User: What is the starting design, and how does it sit on its target, a cold-shock DNA-binding domain protein from Brevibacterium?

Target: MPVGRVKWFDQEKGFGFVTSDEGDMFLHQTALPDGVKVAPGTRLEFDVVDGRRGKQVLKARLIDAVKRNRDPKKTADMIDDVITLLEDTSAGLRQGRFPDPVFSNKVAEVLRHIADDLEG

Starting binder: SKEKEEKEFEAFVREANKRLDKMSIKELEKAKQKAKRRFFNENMKRIHKAEAAFGSDAKRMYDIAARAWEKGSREIDAFWDIADKKIAEKKNQ

The predicted pose of the binder on its target:
Amino acid sequence: MPVGRVKWFDQEKGFGFVTSDEGDMFLHQTALPDGVKVAPGTRLEFDVVDGRRGKQVLKARLIDAVKRNRDPKKTADMIDDVITLLEDTSAGLRQGRFPDPVFSNKVAEVLRHIADDLEG
Amino acid sequence: SKEKEEKEFEAFVREANKRLDKMSIKELEKAKQKAKRRFFNENMKRIHKAEAAFGSDAKRMYDIAARAWEKGSREIDAFWDIADKKIAEKKNQ
């Protein structure tokens, strides 16, 4: 089943959007299980239908953040590492130097991973 | 206002009927897909812009996107219904 994350959801209007590897999709509250609330960052597993308004989510369910096998200690270790990398980057930038692309890509990748862990 | 929004929708329907009435079945099917892509892509651009914003700007941009989605949803439904009706009529000729 496709998986994605809520980009935005309006609780009053009852709809929003999900991003996934298959692209962006419309999410209506009727595709959610009864009583389930979502927010930006909420992860969902779902079916997809392609209608007159584009792709939309069907029969969604929550993917628990715990299922991603997160470890707070490991996340904290990654944060400590990236702090060191960012300190070095900041020092270089103050001297007028941007990092090389290989280094920059690695820092960005680690930052994205940390963001995913923190969003839950 | 509701009255202004309803007059705008009625004008959209009239223009859609006029424009689609001139099309072949092949052109009508293409118009349906083009309308679908435009509607979806325009709304995703609004959502992406709002996602990049912060604080009250982000909320305002999401509110704009939600209103545009609601208005556009009504329009795309009407557009597709008109096109499908005209396709059915042409198949009976």

Reply: This 93-residue minibinder lays its second and third helices across the target's strands and loops. The binder's Met44, Ile47, Tyr62 and Trp69 cover an aromatic patch made of the target's Trp8, Phe15, Phe17 and Phe26. Nearby, the binder's Lys36, Asp77, Trp80 and Asp81 hold the target's stretch from Asp50 to Gly54. All structures and all effects on binding here are computed, not measured.

User: Do Lys36→Ala, Glu70→Asp and Ser73→Phe together make a better or a worse binder?

Reply: A far worse one, by prediction, and no reliable pose emerges. Alanine cannot keep Lys36's salt bridge to the target's Asp50 or its hydrogen bond to the Gly51 backbone. Aspartate shortens the reach to the target's Lys13, and phenylalanine may crowd its Arg53. Any of these could be responsible.

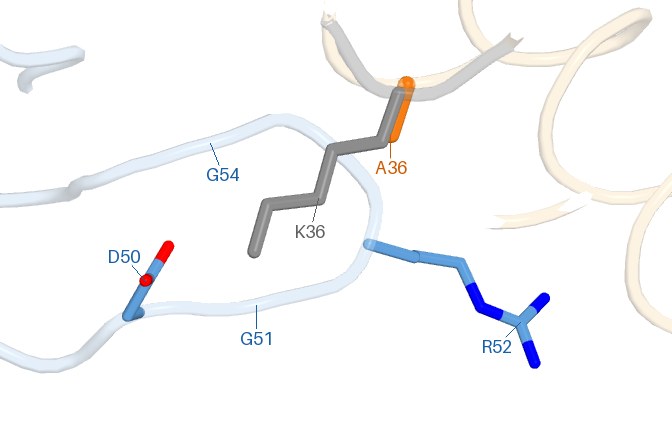
Lys36→Ala overlaid on the earlier pose near target Asp50, Gly51 and Arg52, with the old side chain gray, the new orange and target residues blue. Throughout, dashed lines are the polar contacts of just the one model drawn; the text goes by what most predictions agree on, which may be fewer bonds.

User: Does Trp69→Tyr leave binding intact?

Reply: Yes, and it is predicted to improve it. In the third helix, tryptophan touches the target's Phe15, Phe17, Phe26 and Arg53, while tyrosine keeps Phe15 and Phe26. The binder's Phe40 and Asn43 now reach Phe26 too, so the smaller ring may let the second helix settle closer. This variant becomes the best design so far.

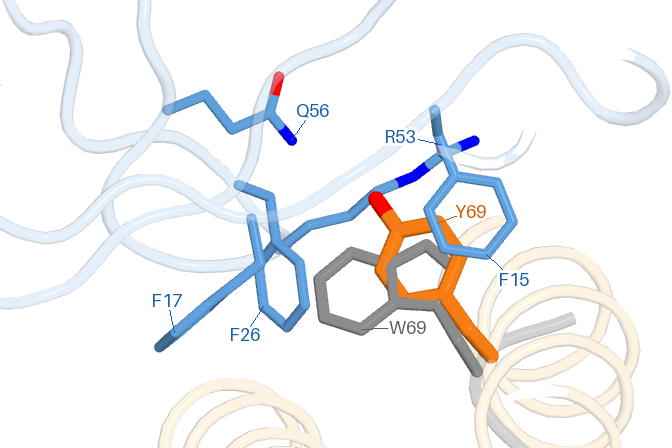
Trp69→Tyr among target Phe15, Phe17, Phe26 and Arg53.

User: With Trp80→Gln, would you call the result stronger or weaker?

Reply: Weaker, as modelled. Glutamine still lies against the target's Arg52 and adds a hydrogen bond to its backbone, but the binder's Asp77 loses its salt bridge to that arginine. The broad tryptophan ring probably holds Arg52 in place better, and it stays.

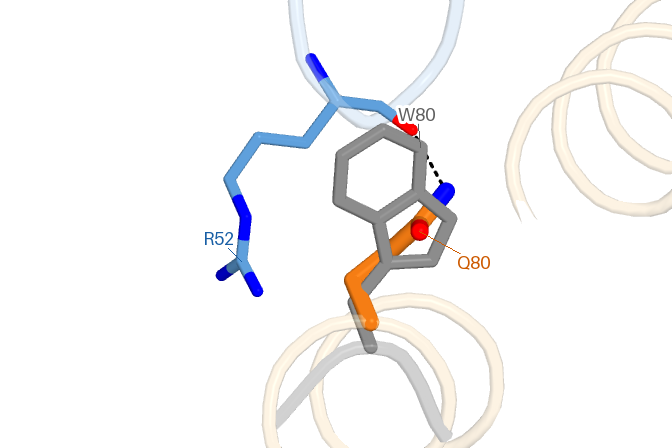
Trp80→Gln beside target Arg52.

User: What do Lys36→Asp, Phe40→Ile and Ile47→Val do to binding?

Reply: They sharply weaken predicted binding, leaving the placement uncertain. Aspartate would face the target's Asp50 with a like charge. The other substitutions shrink side chains resting on its Phe26 and Gly54, and on its Trp8 and Phe17, respectively. Their effects cannot be separated.

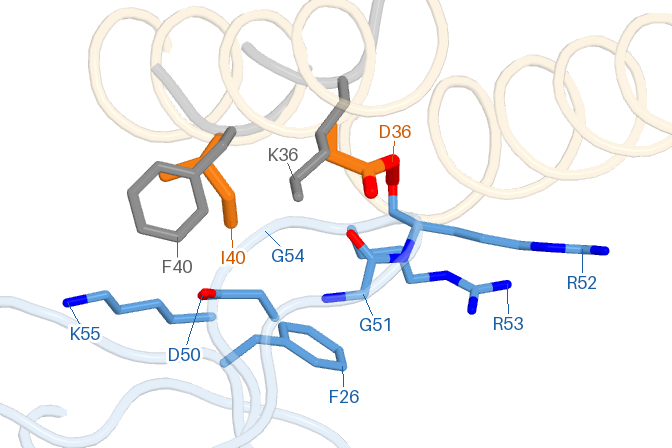
Lys36→Asp and Phe40→Ile near target Phe26, Asp50 and Gly54.

User: Do Lys36→Tyr and Asp81→Arg make the association less stable?

Reply: Yes, much less stable in the prediction, with no dependable pose. The substitutions remove salt bridges to the target's Asp50 and Arg52, respectively, and the new arginine would plausibly repel Arg52.

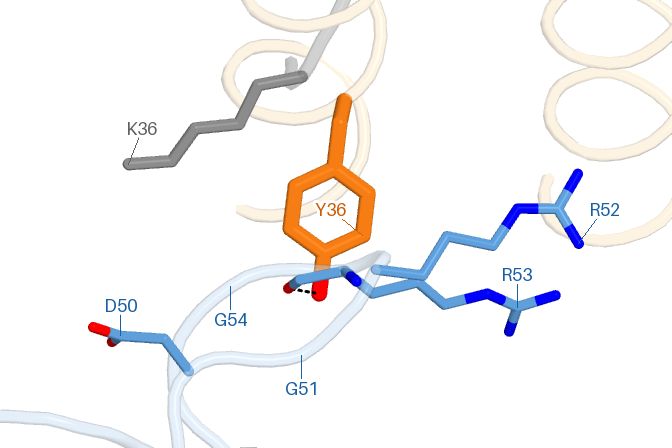
Lys36→Tyr near target Asp50, Gly51 and Arg52.

User: Should Asn43→Glu, Ile47→Leu and Glu51→Ala be avoided?

Reply: No, together they boost predicted binding. Glu43 keeps asparagine's contact with the target's Phe26. Leu47 retains the target's Trp8 and Phe17 and adds Phe15, while Ala51 trades a salt bridge with its Lys7 for simple contact. Leucine may fit the aromatic patch better, though no substitution is tested alone. All three join the best design so far.

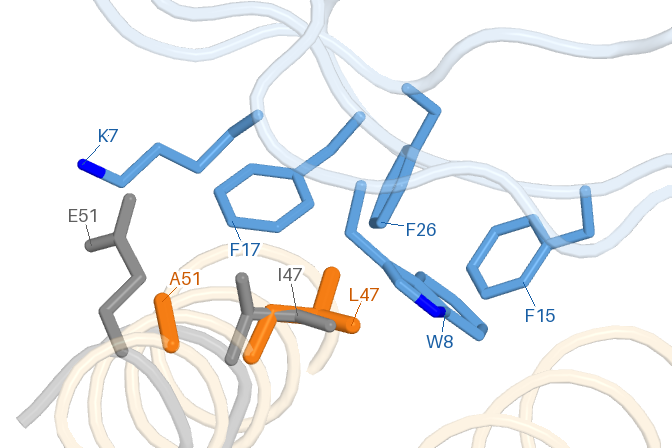
Ile47→Leu and Glu51→Ala by target Lys7, Trp8, Phe15 and Phe17.

User: Is the binder better or worse with Ser73→Asp, Ile76→Val and Trp80→Arg?

Reply: Far worse, by prediction, and it finds no convincing pose. Ser73 hydrogen-bonds to the target's Arg53, Ile76 only grazes Arg52 and Arg53, and Trp80 rests against Arg52. Putting a positive charge beside Arg52 is one plausible cause.

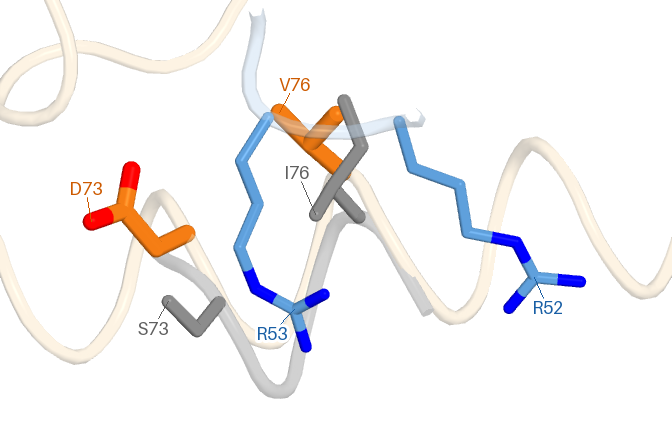
Ser73→Asp and Ile76→Val overlaid on the earlier pose near target Arg52 and Arg53.

User: Do Tyr69→Gln and Ile76→Gln leave binding intact?

Reply: No, they are expected to impair it severely, and the pose is unresolved. Tyr69 now touches the target's Phe15, Phe26 and Arg53 and hydrogen-bonds to its His28. Losing that ring seems likelier to matter than changing the peripheral Ile76.

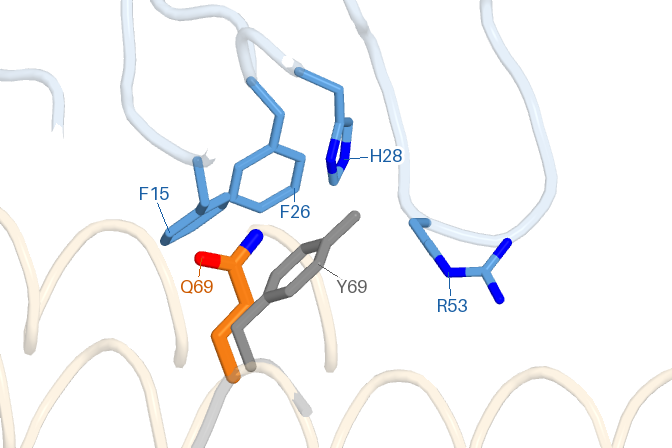
Tyr69→Gln overlaid on the earlier pose near target Phe15, Phe26, His28 and Arg53.

User: Would Glu43→Lys with Ile76→Tyr give a stronger or weaker binder?

Reply: A much weaker one, as computed, without a trustworthy pose. Lysine reverses the charge beside the target's Phe26, not far from its positive Arg53 and Lys55. Tyrosine adds bulk near its Arg52 and Arg53. Either could disrupt the fit.

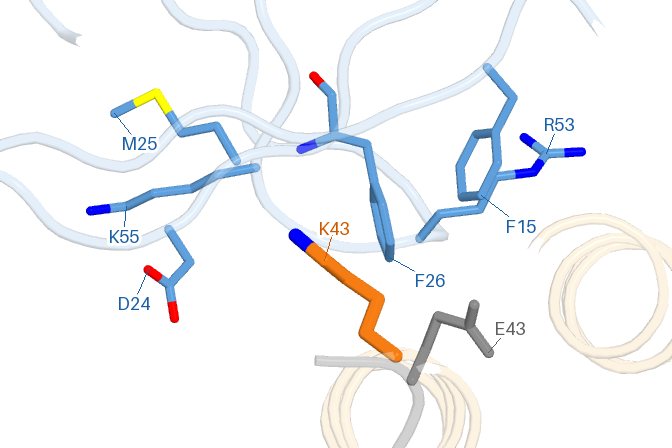
Glu43→Lys overlaid on the earlier pose near target Phe26, Arg53 and Lys55.

User: What do His48→Lys, Trp80→Glu and Asp81→Trp do to binding?

Reply: They greatly weaken modelled binding, and no clear pose remains. His48 touches the target's Phe17 and hydrogen-bonds to its Asp24, while Trp80 and Asp81 give its Arg52 a ring to lie against and a salt bridge. The new charges look complementary, which suggests that charge alone cannot replace this geometry.

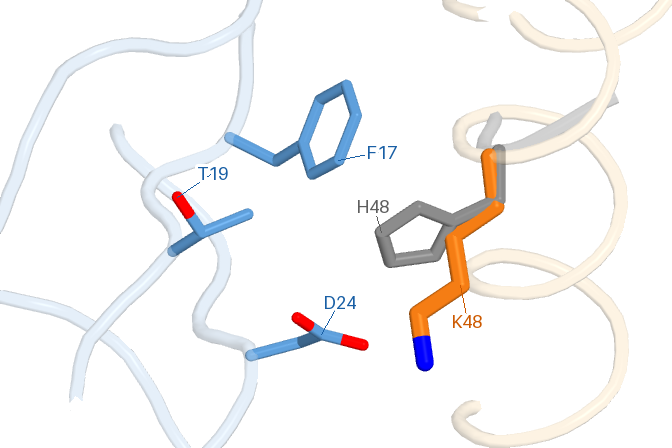
His48→Lys overlaid on the earlier pose near target Phe17, Thr19 and Asp24.

User: Do Glu43→Phe and Tyr62→Trp destabilize the association?

Reply: Yes, the predicted association is far less stable. Phe43 adds the target's Phe15 to its Phe26 contact, and Trp62 spreads from the target's Trp8 onto Phe15, Gly16 and Phe17. However, the binder's Phe39 and Phe40 both lose Phe26, so the larger rings may displace useful neighbours.

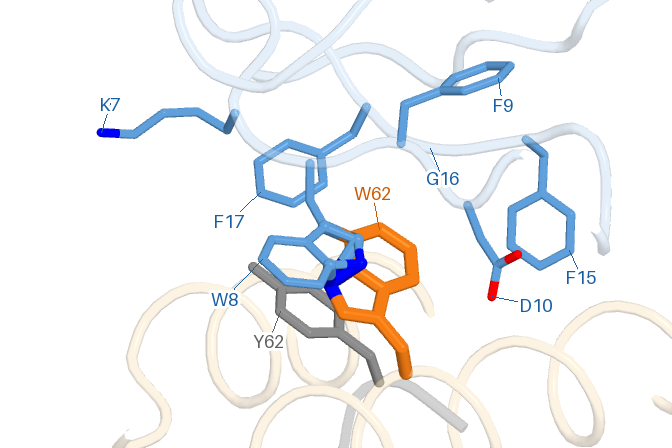
Tyr62→Trp by target Trp8, Phe15, Gly16 and Phe17.

User: Should Glu5→Asp and Ala58→Lys be avoided?

Reply: No, they raise predicted binding, and both enter the best design so far. These positions, in the first and third helices, make no lasting contact with the target before or after, so contacts do not explain the gain.

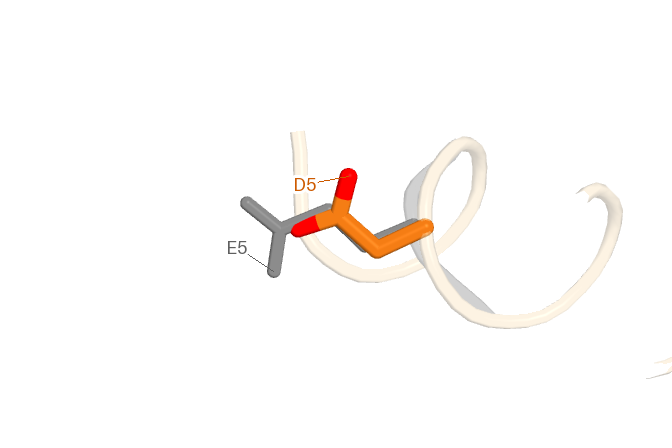
Glu5→Asp, with no target residue close enough to draw.

User: Does Lys30→Glu make a better or a worse binder?

Reply: Neither; it is predicted to stay comparable. This second-helix position has no persistent target contact with either charge, and the substitution is not kept.

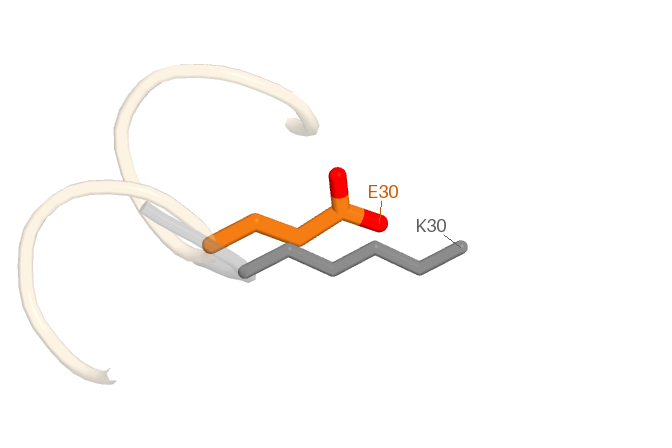
Lys30→Glu, with no target residue near enough to show.

User: Does Asp21→Ser leave binding intact?

Reply: Yes, essentially untouched in the prediction. Neither side chain engages the target from this spot in the first helix, and Asp21 stays.

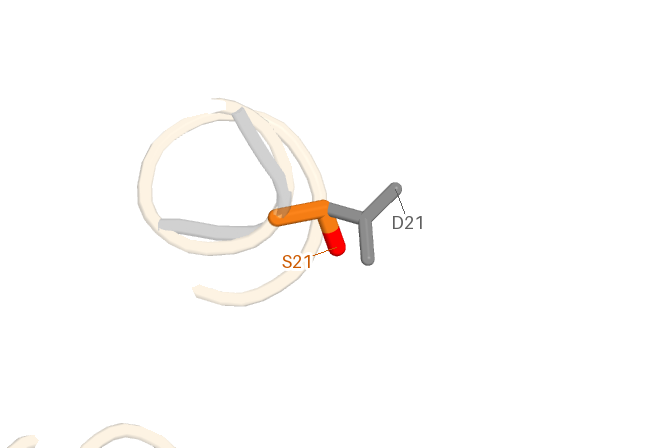
Asp21→Ser, with the old binder overlaid on the new pose and no target residue close enough to draw.

User: If Leu47→His were made, would the result be stronger or weaker?

Reply: Much weaker, as modelled. Leucine now sits among the target's Trp8, Phe17 and Phe26, whereas histidine keeps only Phe17. The binder's Tyr69 also loses its hydrogen bond to the target's His28. A polar ring probably suits this hydrophobic site poorly.

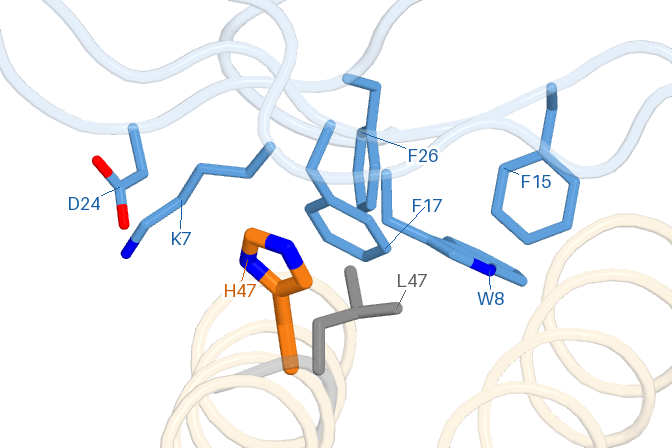
Leu47→His among target Trp8, Phe17 and Phe26.

User: What does Met44→Phe do to binding?

Reply: It drastically weakens predicted binding, and the binder has no settled placement. Methionine fits against the target's Phe17, Asp24, Met25 and Phe26. Phenylalanine is also hydrophobic, but its rigid ring probably cannot follow that surface as a flexible chain can.

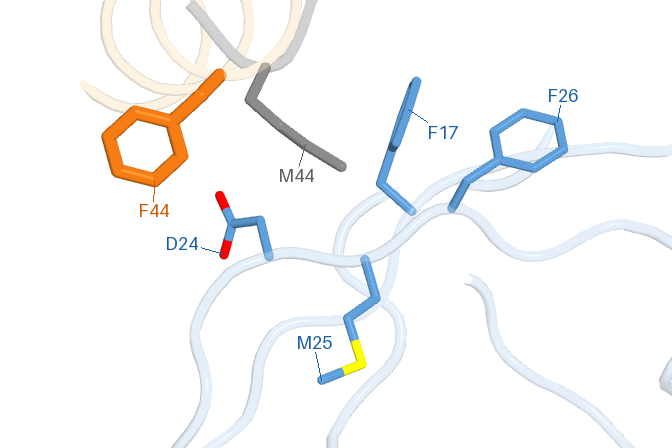
Met44→Phe against target Phe17, Asp24, Met25 and Phe26.

User: Does Glu43→Tyr make the association less stable?

Reply: Yes, far less stable, by prediction. Tyrosine touches the target's Phe26 just as glutamate does, but the binder's Phe39, Phe40 and Leu47 all lose it. This echoes the variant containing Phe43 and suggests that a ring here crowds its neighbours off Phe26.

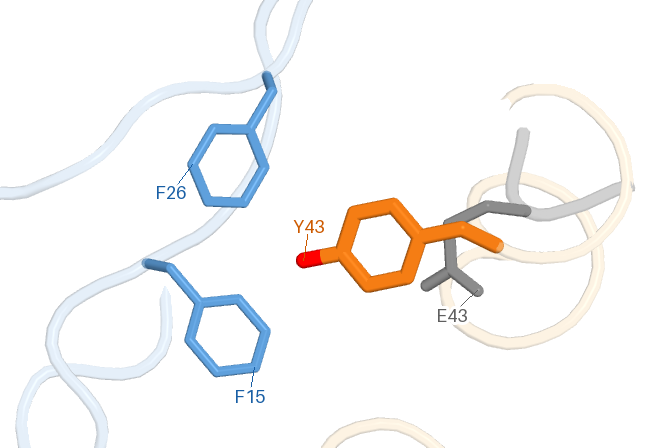
Glu43→Tyr beside target Phe15 and Phe26.

User: Should Tyr62→Phe and Ser73→Tyr be avoided?

Reply: As a pair, yes: computed binding drops steeply and the pose becomes unreliable. Phenylalanine keeps a ring for the target's Trp8, losing only the hydroxyl. Tyrosine replaces a small hydrogen-bonding partner of the target's Arg53 with a bulky one, making it the likelier cause, though that is not isolated.

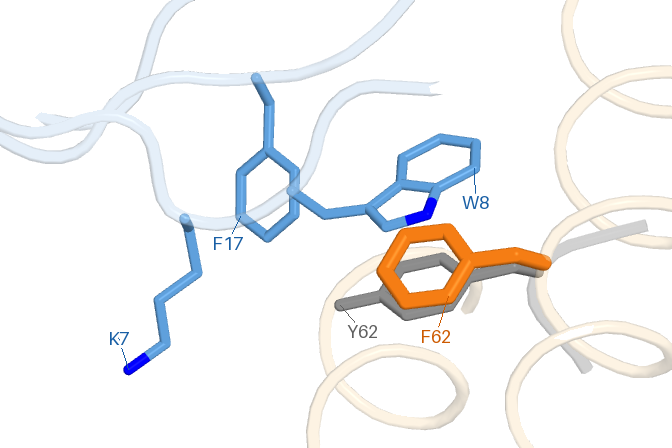
Tyr62→Phe overlaid on the earlier pose near target Lys7, Trp8 and Phe17.

User: Do Glu43→Tyr and Ala66→Phe together make a better or a worse binder?

Reply: A far worse one, by prediction. Tyr43 still touches the target's Phe26, and Phe66 adds the target's Phe15 to alanine's contact with Lys13. Tyr43 alone already carries a large penalty, so Phe66 fails to rescue it, but its own effect is unclear.

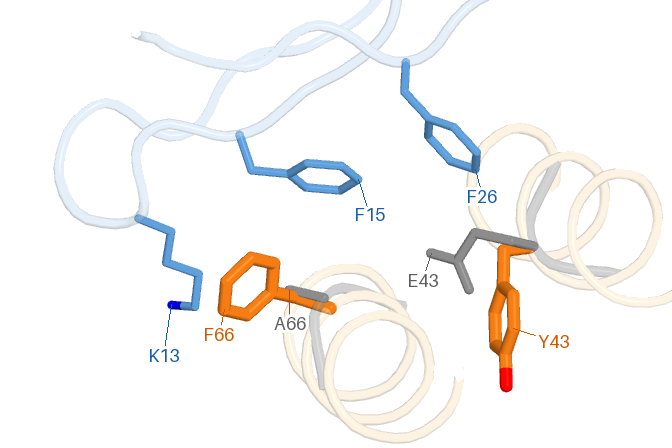
Ala66→Phe and Glu43→Tyr near target Lys13, Phe15 and Phe26.

User: Which design is best overall?

Reply: The one carrying Glu5→Asp, Asn43→Glu, Ile47→Leu, Glu51→Ala, Ala58→Lys and Trp69→Tyr. It is predicted to bind far better than the start, with a confidently modelled interface.

Final binder: SKEKDEKEFEAFVREANKRLDKMSIKELEKAKQKAKRRFFNEEMKRLHKAAAAFGSDKKRMYDIAARAYEKGSREIDAFWDIADKKIAEKKNQ

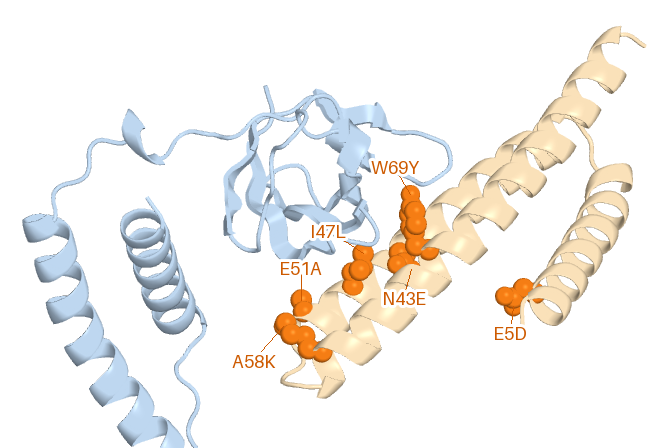
The whole final complex, with the target pale blue, the binder pale orange and side chains that differ from the start as orange spheres.

User: What does this target want from a binder?

Reply: The predictions favor a closely fitted cover for its aromatic patch. On the binder, that means flexible Met44, aliphatic Leu47, and rings at Phe39, Phe40 and Tyr62. Tyrosine is preferred to tryptophan at 69, where it hydrogen-bonds to the target's His28, and the binder's His48 does the same with the target's Asp24.

Around the target's arginine loop, the favored designs keep Lys36 for Asp50, small polar Ser73 for Arg53, and Trp80 with acidic Asp77 and Asp81 for Arg52. Of these, only Trp80 is tested alone.

The predictions argue against rings at binder positions 43 and 44, histidine at 47 and glutamine at 80. With less certainty, they also disfavor bulk at 73 and positive charges facing the target's Arg52. A new contact appears to be worth little when it pushes neighbouring side chains off the target's Phe26.